Binding a greasy surface with an exposed strand

A site rich in nonpolar side chains and exposed backbone poses a double problem. A binder has to cover the oily surface closely while replacing the hydrogen bonds that the backbone would otherwise make to water. The target here is a water stress and hypersensitive response domain-containing protein from Woeseia, possibly just one domain of it, and the binder is a 75-residue miniprotein. All structures and binding effects below come from computation rather than measurement.

Target sequence: MSLLFSACASQGPAIESPVVEISSIELLELNLRRQTFRLHFDVANPNPFPLPVKSVQYTVFLESRQFASGETGSRFTVPARGESTFDISVDLDLMSTAASFASLLRSGTSRPIPYQVNGSVAVGIPFTPPLRFTQDGTILVR

Starting binder: SSLLVAARIAAIAILAFLIVQFFFPGLEIGESVDLEIDGAKVRVTKLSPKRYHLRIDYDDDGEPRTQESEITKHN

The two are predicted to dock like this:
Amino acid sequence: MSLLFSACASQGPAIESPVVEISSIELLELNLRRQTFRLHFDVANPNPFPLPVKSVQYTVFLESRQFASGETGSRFTVPARGESTFDISVDLDLMSTAASFASLLRSGTSRPIPYQVNGSVAVGIPFTPPLRFTQDGTILVR
Amino acid sequence: SSLLVAARIAAIAILAFLIVQFFFPGLEIGESVDLEIDGAKVRVTKLSPKRYHLRIDYDDDGEPRTQESEITKHN
Repeated sequence: MSLLFSACASQGPAIESPVVEISSIELLELNLRRQTFRLHFDVANPNPFPLPVKSVQYTVFLESRQFASGETGSRFTVPARGESTFDISVDLDLMSTAASFASLLRSGTSRPIPYQVNGSVAVGIPFTPPLRFTQDGTILVR
Repeated sequence: SSLLVAARIAAIAILAFLIVQFFFPGLEIGESVDLEIDGAKVRVTKLSPKRYHLRIDYDDDGEPRTQESEITKHN
């Protein structure tokens, strides 16, 4: 009777998303030409199997201009039901997004600024496509 | 998704730090700035010339959460 057995259960990734929290931030450079940070993350793997991560990369846009991008420098593995750490180097482009950035900081006259985040996580599990994430919305600073 | 939340919190932390660097250059050691960014309450405290503490109180699908982090400046 159940010819449709679990076809839908196999459609998406079989991997539960890792739980990621930021642990610390390093400002590497902040001047007119370069704005660079390094972000350190703790990651927990809720899966009963190891999660080998080949790379993480992402790009953030403010008002259609690239505001930030980042990627991991090397691969890492999160143990089954375990924890690990990783870091991402983040490059900002404040000069390219100066108008949008200034609008976020204006007191009393701020307007919501549209943003978009695109990213992917490449995993070292056979037959597993990159895990993609996308978010868009608006940011308002007060 | 935990990845999206982590990315949002990281962005808020960086933005709060930039606001403090550009608009509060006279901040004294031990002094704090309170900001609200994207609905999250952020407190930035200067610990030393090169170290700052951030506290971010935010809502995660109806659950209040707190993220604390330290920012270190390198020369």

At the outset, the binder's first helix lies across target residues including Phe37, Leu39, Phe101 and Phe133, while its fourth strand pairs with the backbone of target Ile25 and Leu27. Each candidate is built on, and compared with, the best design so far, called the working design. Replacements are always in the binder.

1. I9R with D38F is predicted to be severely damaging. Binder Ile9, in the helix, only grazes target Ile22, and binder Asp38, in a loop, shares a backbone hydrogen bond with target Leu140. The candidate cannot be placed reliably on the target, so there are no new contacts to interpret and neither replacement can be singled out. The starting sequence remains the working design.

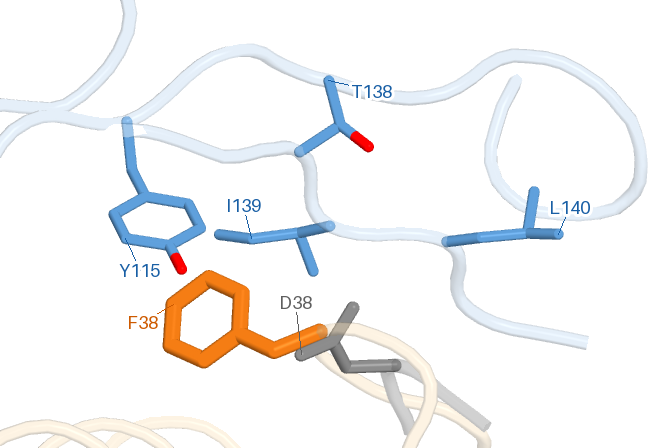
D38F near target Tyr115, Thr138, Ile139 and Leu140, with the old side chain gray, the new one orange and target residues blue. Throughout, dashed lines are the polar contacts of just the one model drawn; the description keeps to bonds found in a majority of the models.

2. I37Q with I71L gives a poorer predicted binder and is set aside. Binder position 37, in the first strand, moves from target Val141 to Ile139, while position 71, in the fourth, stays against target Ile25. Binder Glu36 trades its backbone bond to target Arg142 for a salt bridge. A polar amide may suit these nonpolar neighbours poorly, but the altered shape at 71 could also be responsible.

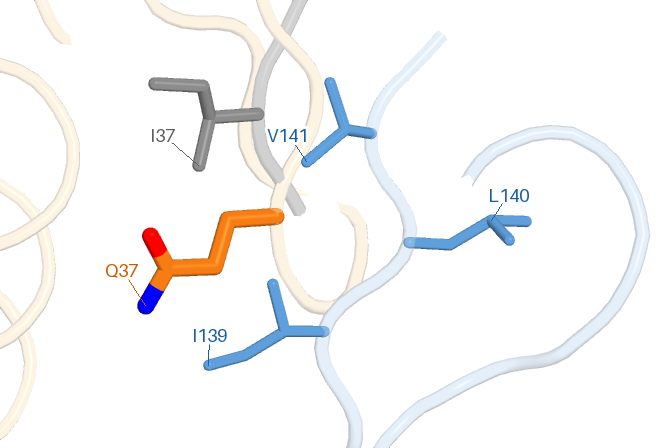
I37Q beside target Ile139, Leu140 and Val141.

3. A13Q with E36Y is predicted to be neutral. In the binder's helix, Gln13 reaches target Ile25, which alanine hardly met. Binder Tyr36 keeps the backbone bond to target Arg142 and adds side-chain contact with it. Extra contact need not mean extra predicted affinity, and neither replacement is kept.

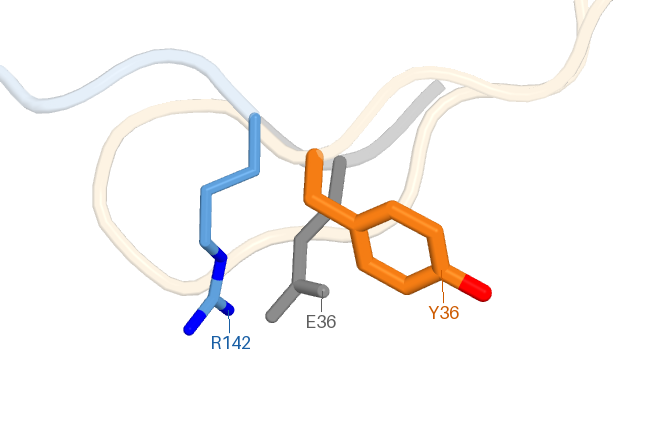
E36Y beside target Arg142.

4. With Q67E, predicted affinity falls. Gln67, in the binder's fourth strand, rests against target Ile22 and hydrogen-bonds to its backbone. Glutamate loses both interactions and brings a negative charge close to target Glu21. Since the two side chains are nearly the same shape, charge repulsion is a plausible cause. Glutamine stays.

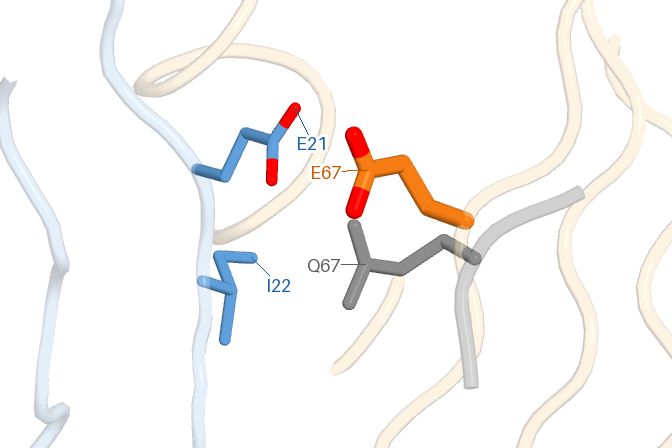
Q67E near target Glu21 and Ile22.

5. V5L with I14L is predicted to be strongly deleterious, and both are dropped. Binder position 5 has no lasting contact with the target in either form. Binder Leu14 still meets target Phe37 and Leu39, as isoleucine did, and adds Ile25. These contacts do not explain so large a loss, though the position of the side chain's branch may matter at 14.

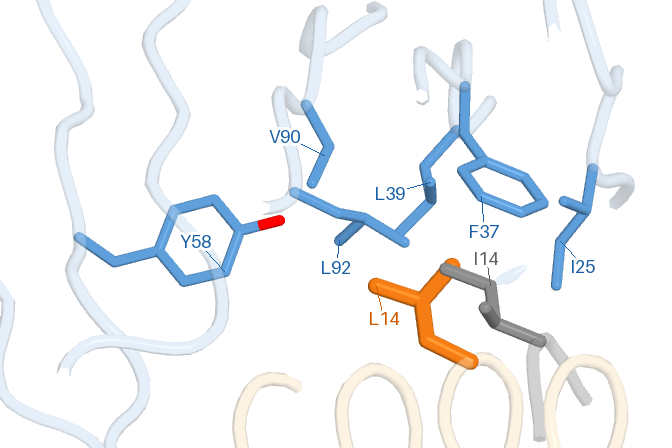
I14L among target Ile25, Phe37, Leu39, Tyr58, Val90 and Leu92.

6. L4A with L15F is predicted to be beneficial. Shortening binder residue 4 largely releases target Phe133, which binder Ala7 now meets. Further along the helix, Leu15 lay against target Phe101 and Leu104, whereas Phe15 sits among target Leu62, Phe67, Tyr115 and Ile139. The ring probably fills this aromatic and aliphatic pocket well, although its effect is not separated from that of L4A. Both enter the working design.

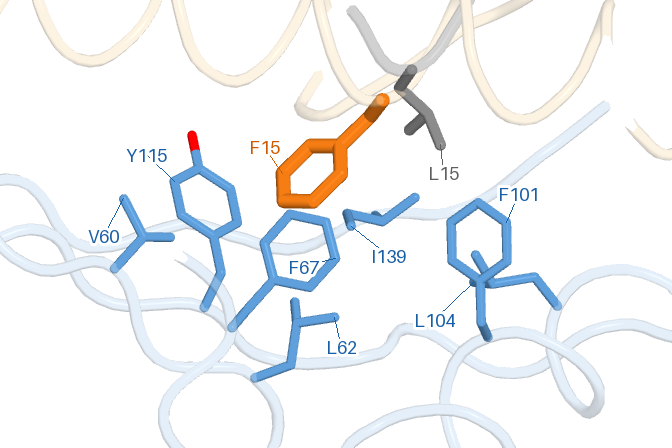
L15F among target Val60, Leu62, Phe67, Phe101, Leu104, Tyr115 and Ile139.

7. F15E with L18F makes a much poorer predicted binder. Of the target pocket around binder position 15, glutamate retains only Ile139. Binder Phe18 keeps most of leucine's partners but loses target Phe37, as does binder Ile14. Putting a carboxylate in an oily pocket is probably costly, and the larger ring at 18 may also disturb the helix's fit. The working design is unchanged.

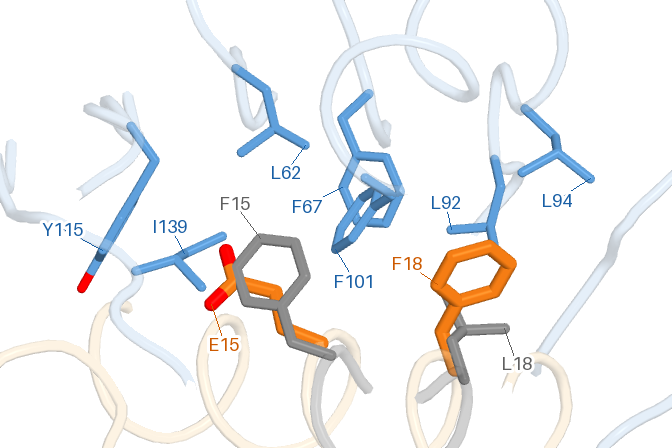
L18F and F15E near target Leu62, Phe67, Leu92, Leu94, Phe101, Tyr115 and Ile139.

8. Predicted affinity rises with S69F. Ser69, in the binder's fourth strand, only skims target Ile22 and Ser23, while phenylalanine lies against target Ile22 and Ile25. Binder Ile9 also closes on Ile22, although binder Gln67 loses its hold there. Covering these isoleucines apparently outweighs the hydrogen bonds given up, and Phe69 is carried forward.

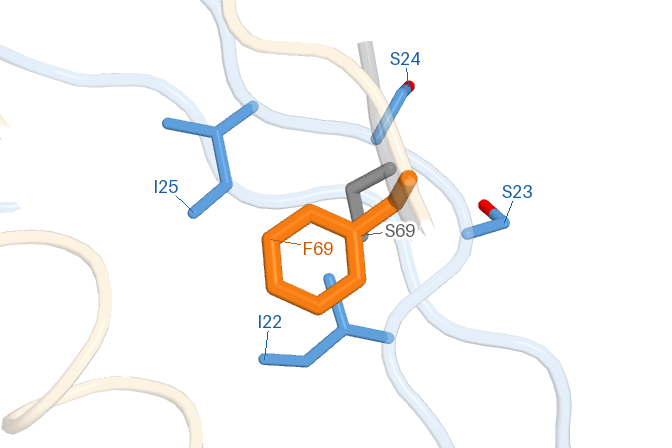
S69F beside target Ile22, Ser23, Ser24 and Ile25.

9. S2N with E36Q is predicted to be harmless but no help. In the binder's opening loop, Asn2 hydrogen-bonds to the backbone of target Ser17, where serine bonded to that of Val20. Binder Gln36 forms a hydrogen bond to target Arg142, which glutamate scarcely reached. Such peripheral bonds may be worth little more than bonds to water. Neither replacement is adopted.

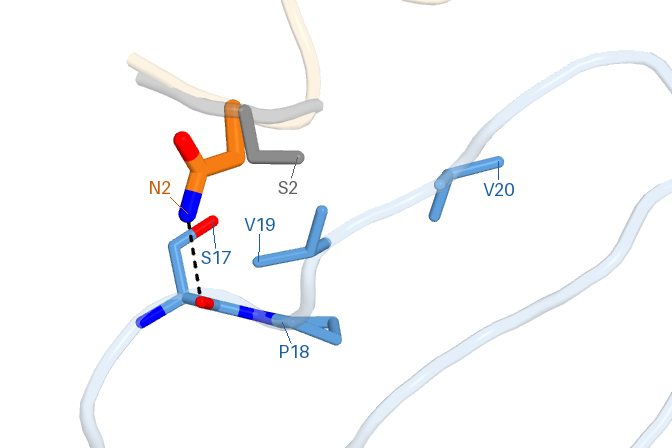
S2N near target Ser17, Pro18, Val19 and Val20.

10. I9V leaves predicted affinity about where it was. Valine at this binder helix position still touches target Ile22, so isoleucine's additional carbon seems dispensable. The working design retains Ile9.

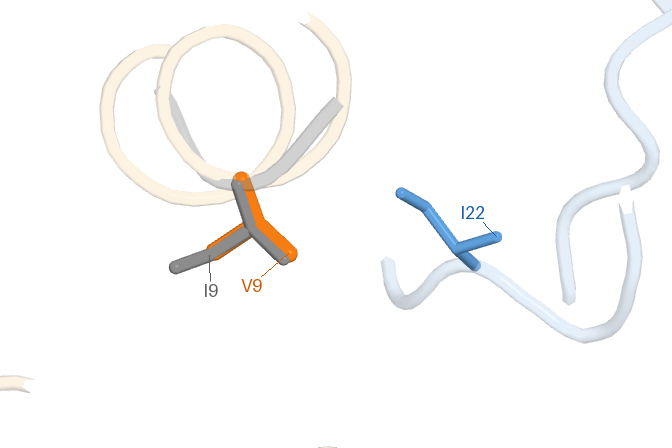
I9V beside target Ile22.

11. V5T is predicted to be tolerated, without gain, and is not kept. Neither side chain at binder position 5 engages the target consistently. This makes I14L the likelier culprit in candidate 5, though leucine at 5 is never tested alone.

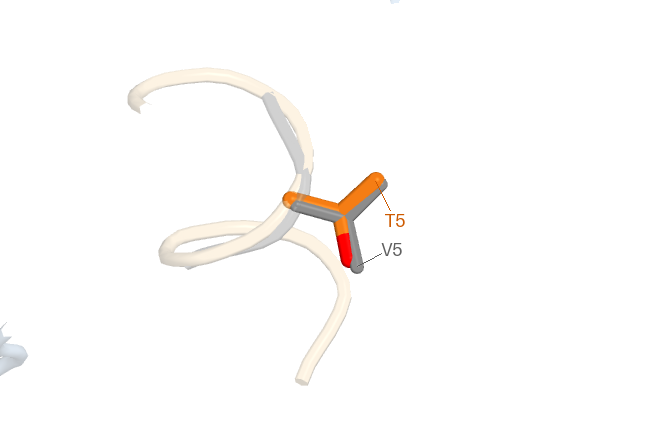
V5T, with no target residue close enough to be drawn.

12. L3K with F69L is predicted to be harmful. At the start of the binder's helix, Lys3 keeps target Val20 and Phe133 and hydrogen-bonds to target Ser17, but loses target Val121. Binder Leu69 meets the same target isoleucines as phenylalanine, presumably covering less of them. Either the charge at 3 or the smaller side chain at 69 could account for the loss, and both are discarded.

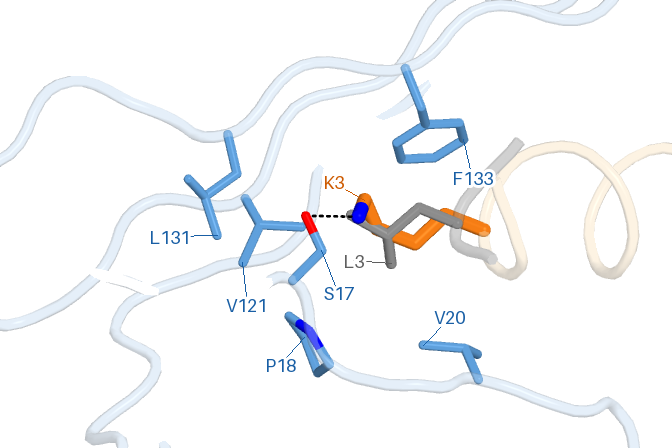
L3K near target Ser17, Pro18, Val20, Val121, Leu131 and Phe133.

13. For F23M with I37T, the prediction is neutral. Binder Met23, late in the helix, holds target Leu105 but releases Leu104, and binder Thr37 has only glancing contact around target Ile139. Neither large hydrophobic residue appears essential, so candidate 2 is unlikely to reflect a strict need for isoleucine at 37. The working design stands.

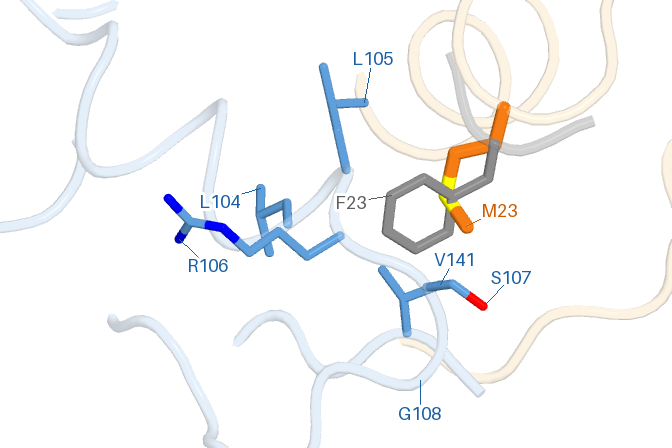
F23M near target Leu104, Leu105, Arg106, Ser107, Gly108 and Val141.

14. Predicted affinity falls with A4N and I37K, so neither is retained. Binder Asn4 gains a hydrogen bond to the backbone of target Thr134, while binder Lys37 loses close contact with target Ile139. Binder Phe15 and Asp38 both let go of target Tyr115. Perhaps a long polar side chain at 37 disturbs this region where a compact threonine does not, but Asn4 may share the blame.

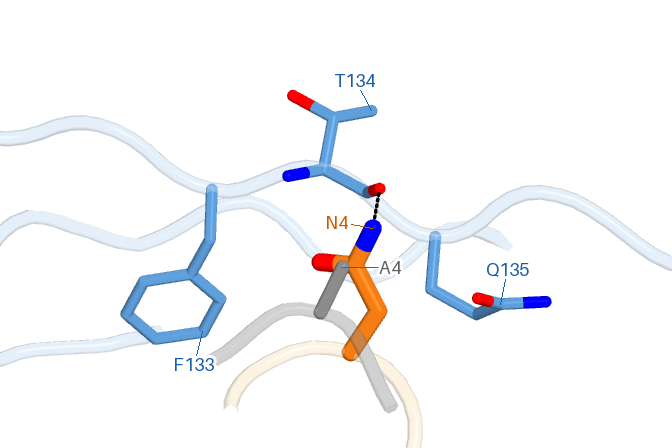
A4N beside target Phe133, Thr134 and Gln135.

15. R8L yields a poorer predicted binder. Arg8, in the binder's helix, rests against target Gln135, and leucine keeps that contact while adding target Tyr115. The contacts do not account for the decline; arginine may simply suit a partly wet position better. It stays in the working design.

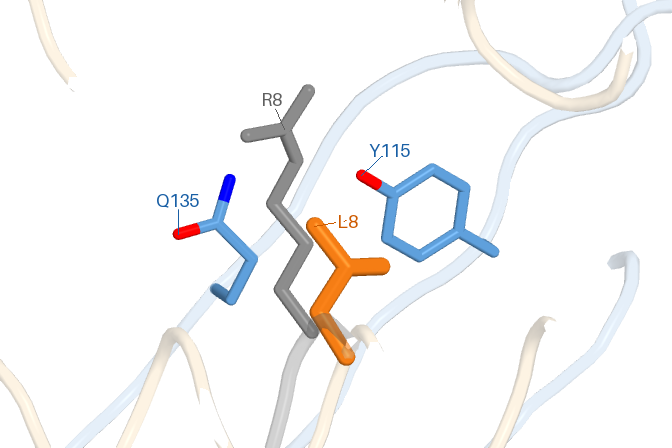
R8L beside target Tyr115 and Gln135.

16. A13D with F23T is predicted to be tolerated. Binder Asp13 remains at the fringe of target Ile22 and Ile25, and binder Thr23 all but abandons target Leu104 and Leu105. Meanwhile binder Ala7 gains contact and a hydrogen bond with target Tyr58, which may compensate. Positions 13 and 23 again look permissive, and the pair is not taken up.

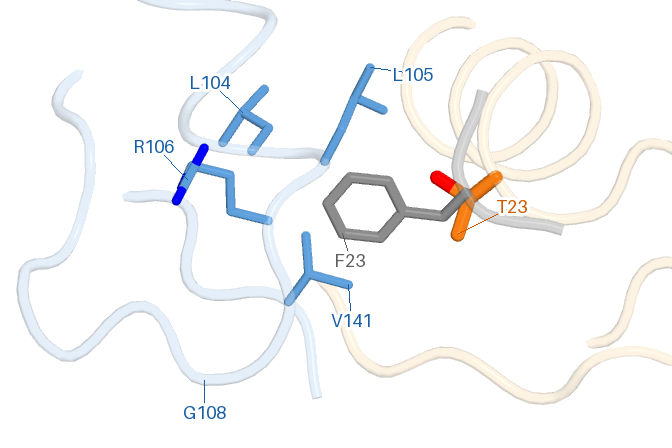
F23T near target Leu104, Leu105, Arg106, Gly108 and Val141.

17. A7L with K73D is predicted to be advantageous. Binder Ala7 touched target Phe133, whereas Leu7 reaches target Phe41 and Tyr58, with its backbone hydrogen-bonded to the tyrosine. Binder Ala4 takes over Phe133. In the binder's fourth strand, position 73 touches target Leu27 with either charge. Better filling of the aromatic recess is an attractive explanation, but the charge reversal could contribute. Both join the working design.

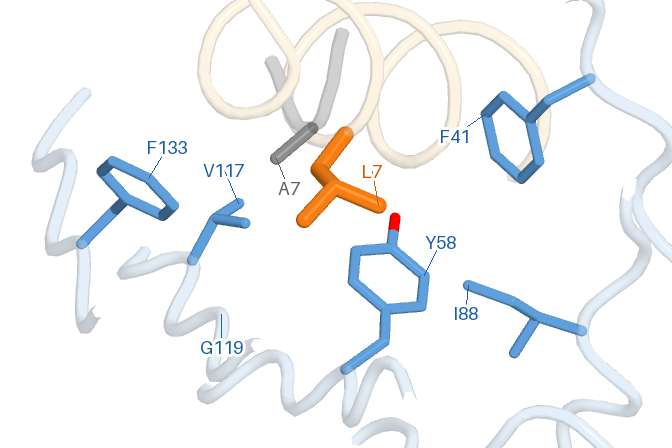
A7L among target Phe41, Tyr58, Ile88, Val117, Gly119 and Phe133.

18. F17N with F22A is predicted to be neutral. In the binder's helix, Asn17 keeps target Phe37 but loses Leu27, and Ala22 gives up target Leu94 and Phe101. Binder Leu18 and Gln21 gain contact with target Leu92 and Leu30, respectively, possibly offsetting the missing rings. The working design keeps both phenylalanines.

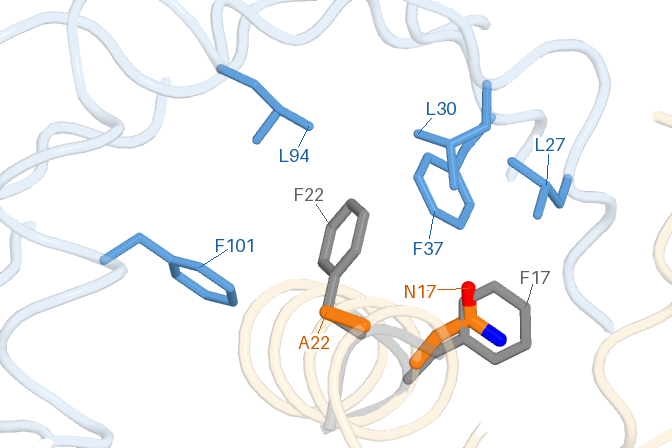
F17N and F22A near target Leu27, Leu30, Phe37, Leu94 and Phe101.

The best design overall is candidate 17, which carries L4A, A7L, L15F, S69F and K73D. It is a far better predicted binder than the start, and its interface is modelled with confidence.

Final binder: SSLAVALRIAAIAIFAFLIVQFFFPGLEIGESVDLEIDGAKVRVTKLSPKRYHLRIDYDDDGEPRTQEFEITDHN

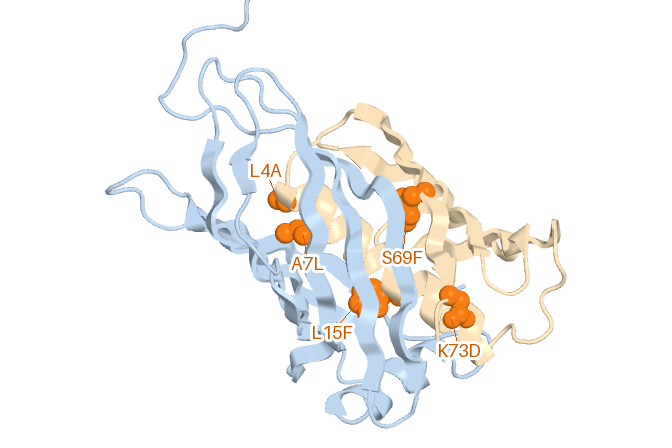
The final complex, with the target pale blue, the binder pale orange and side chains that differ from the start as orange spheres.

For this target, the predictions favor a well-fitted hydrophobic helix alongside a strand that pairs with the backbone of target Ile25 and Leu27. The clearest preference is for an aromatic ring at binder position 69, over target Ile22 and Ile25. With support only from paired replacements, they also favor phenylalanine at binder position 15, among target Leu62, Phe67, Tyr115 and Ile139, and leucine at 7, against target Phe41 and Tyr58, together with a small residue at 4 and aspartate at 73. Binder Leu3, Ile14 and Leu18 are best left as they are, as are Arg8 and Asp38, while positions 2, 13, 17, 22, 23 and 36 accept varied side chains.

The predictions argue against a negative charge at binder position 67, near target Glu21, and more tentatively against charge at 3, 9 or 15 and long polar side chains at 37. They also discourage adding hydrophobic residues indiscriminately, since extra contact often brings no predicted gain.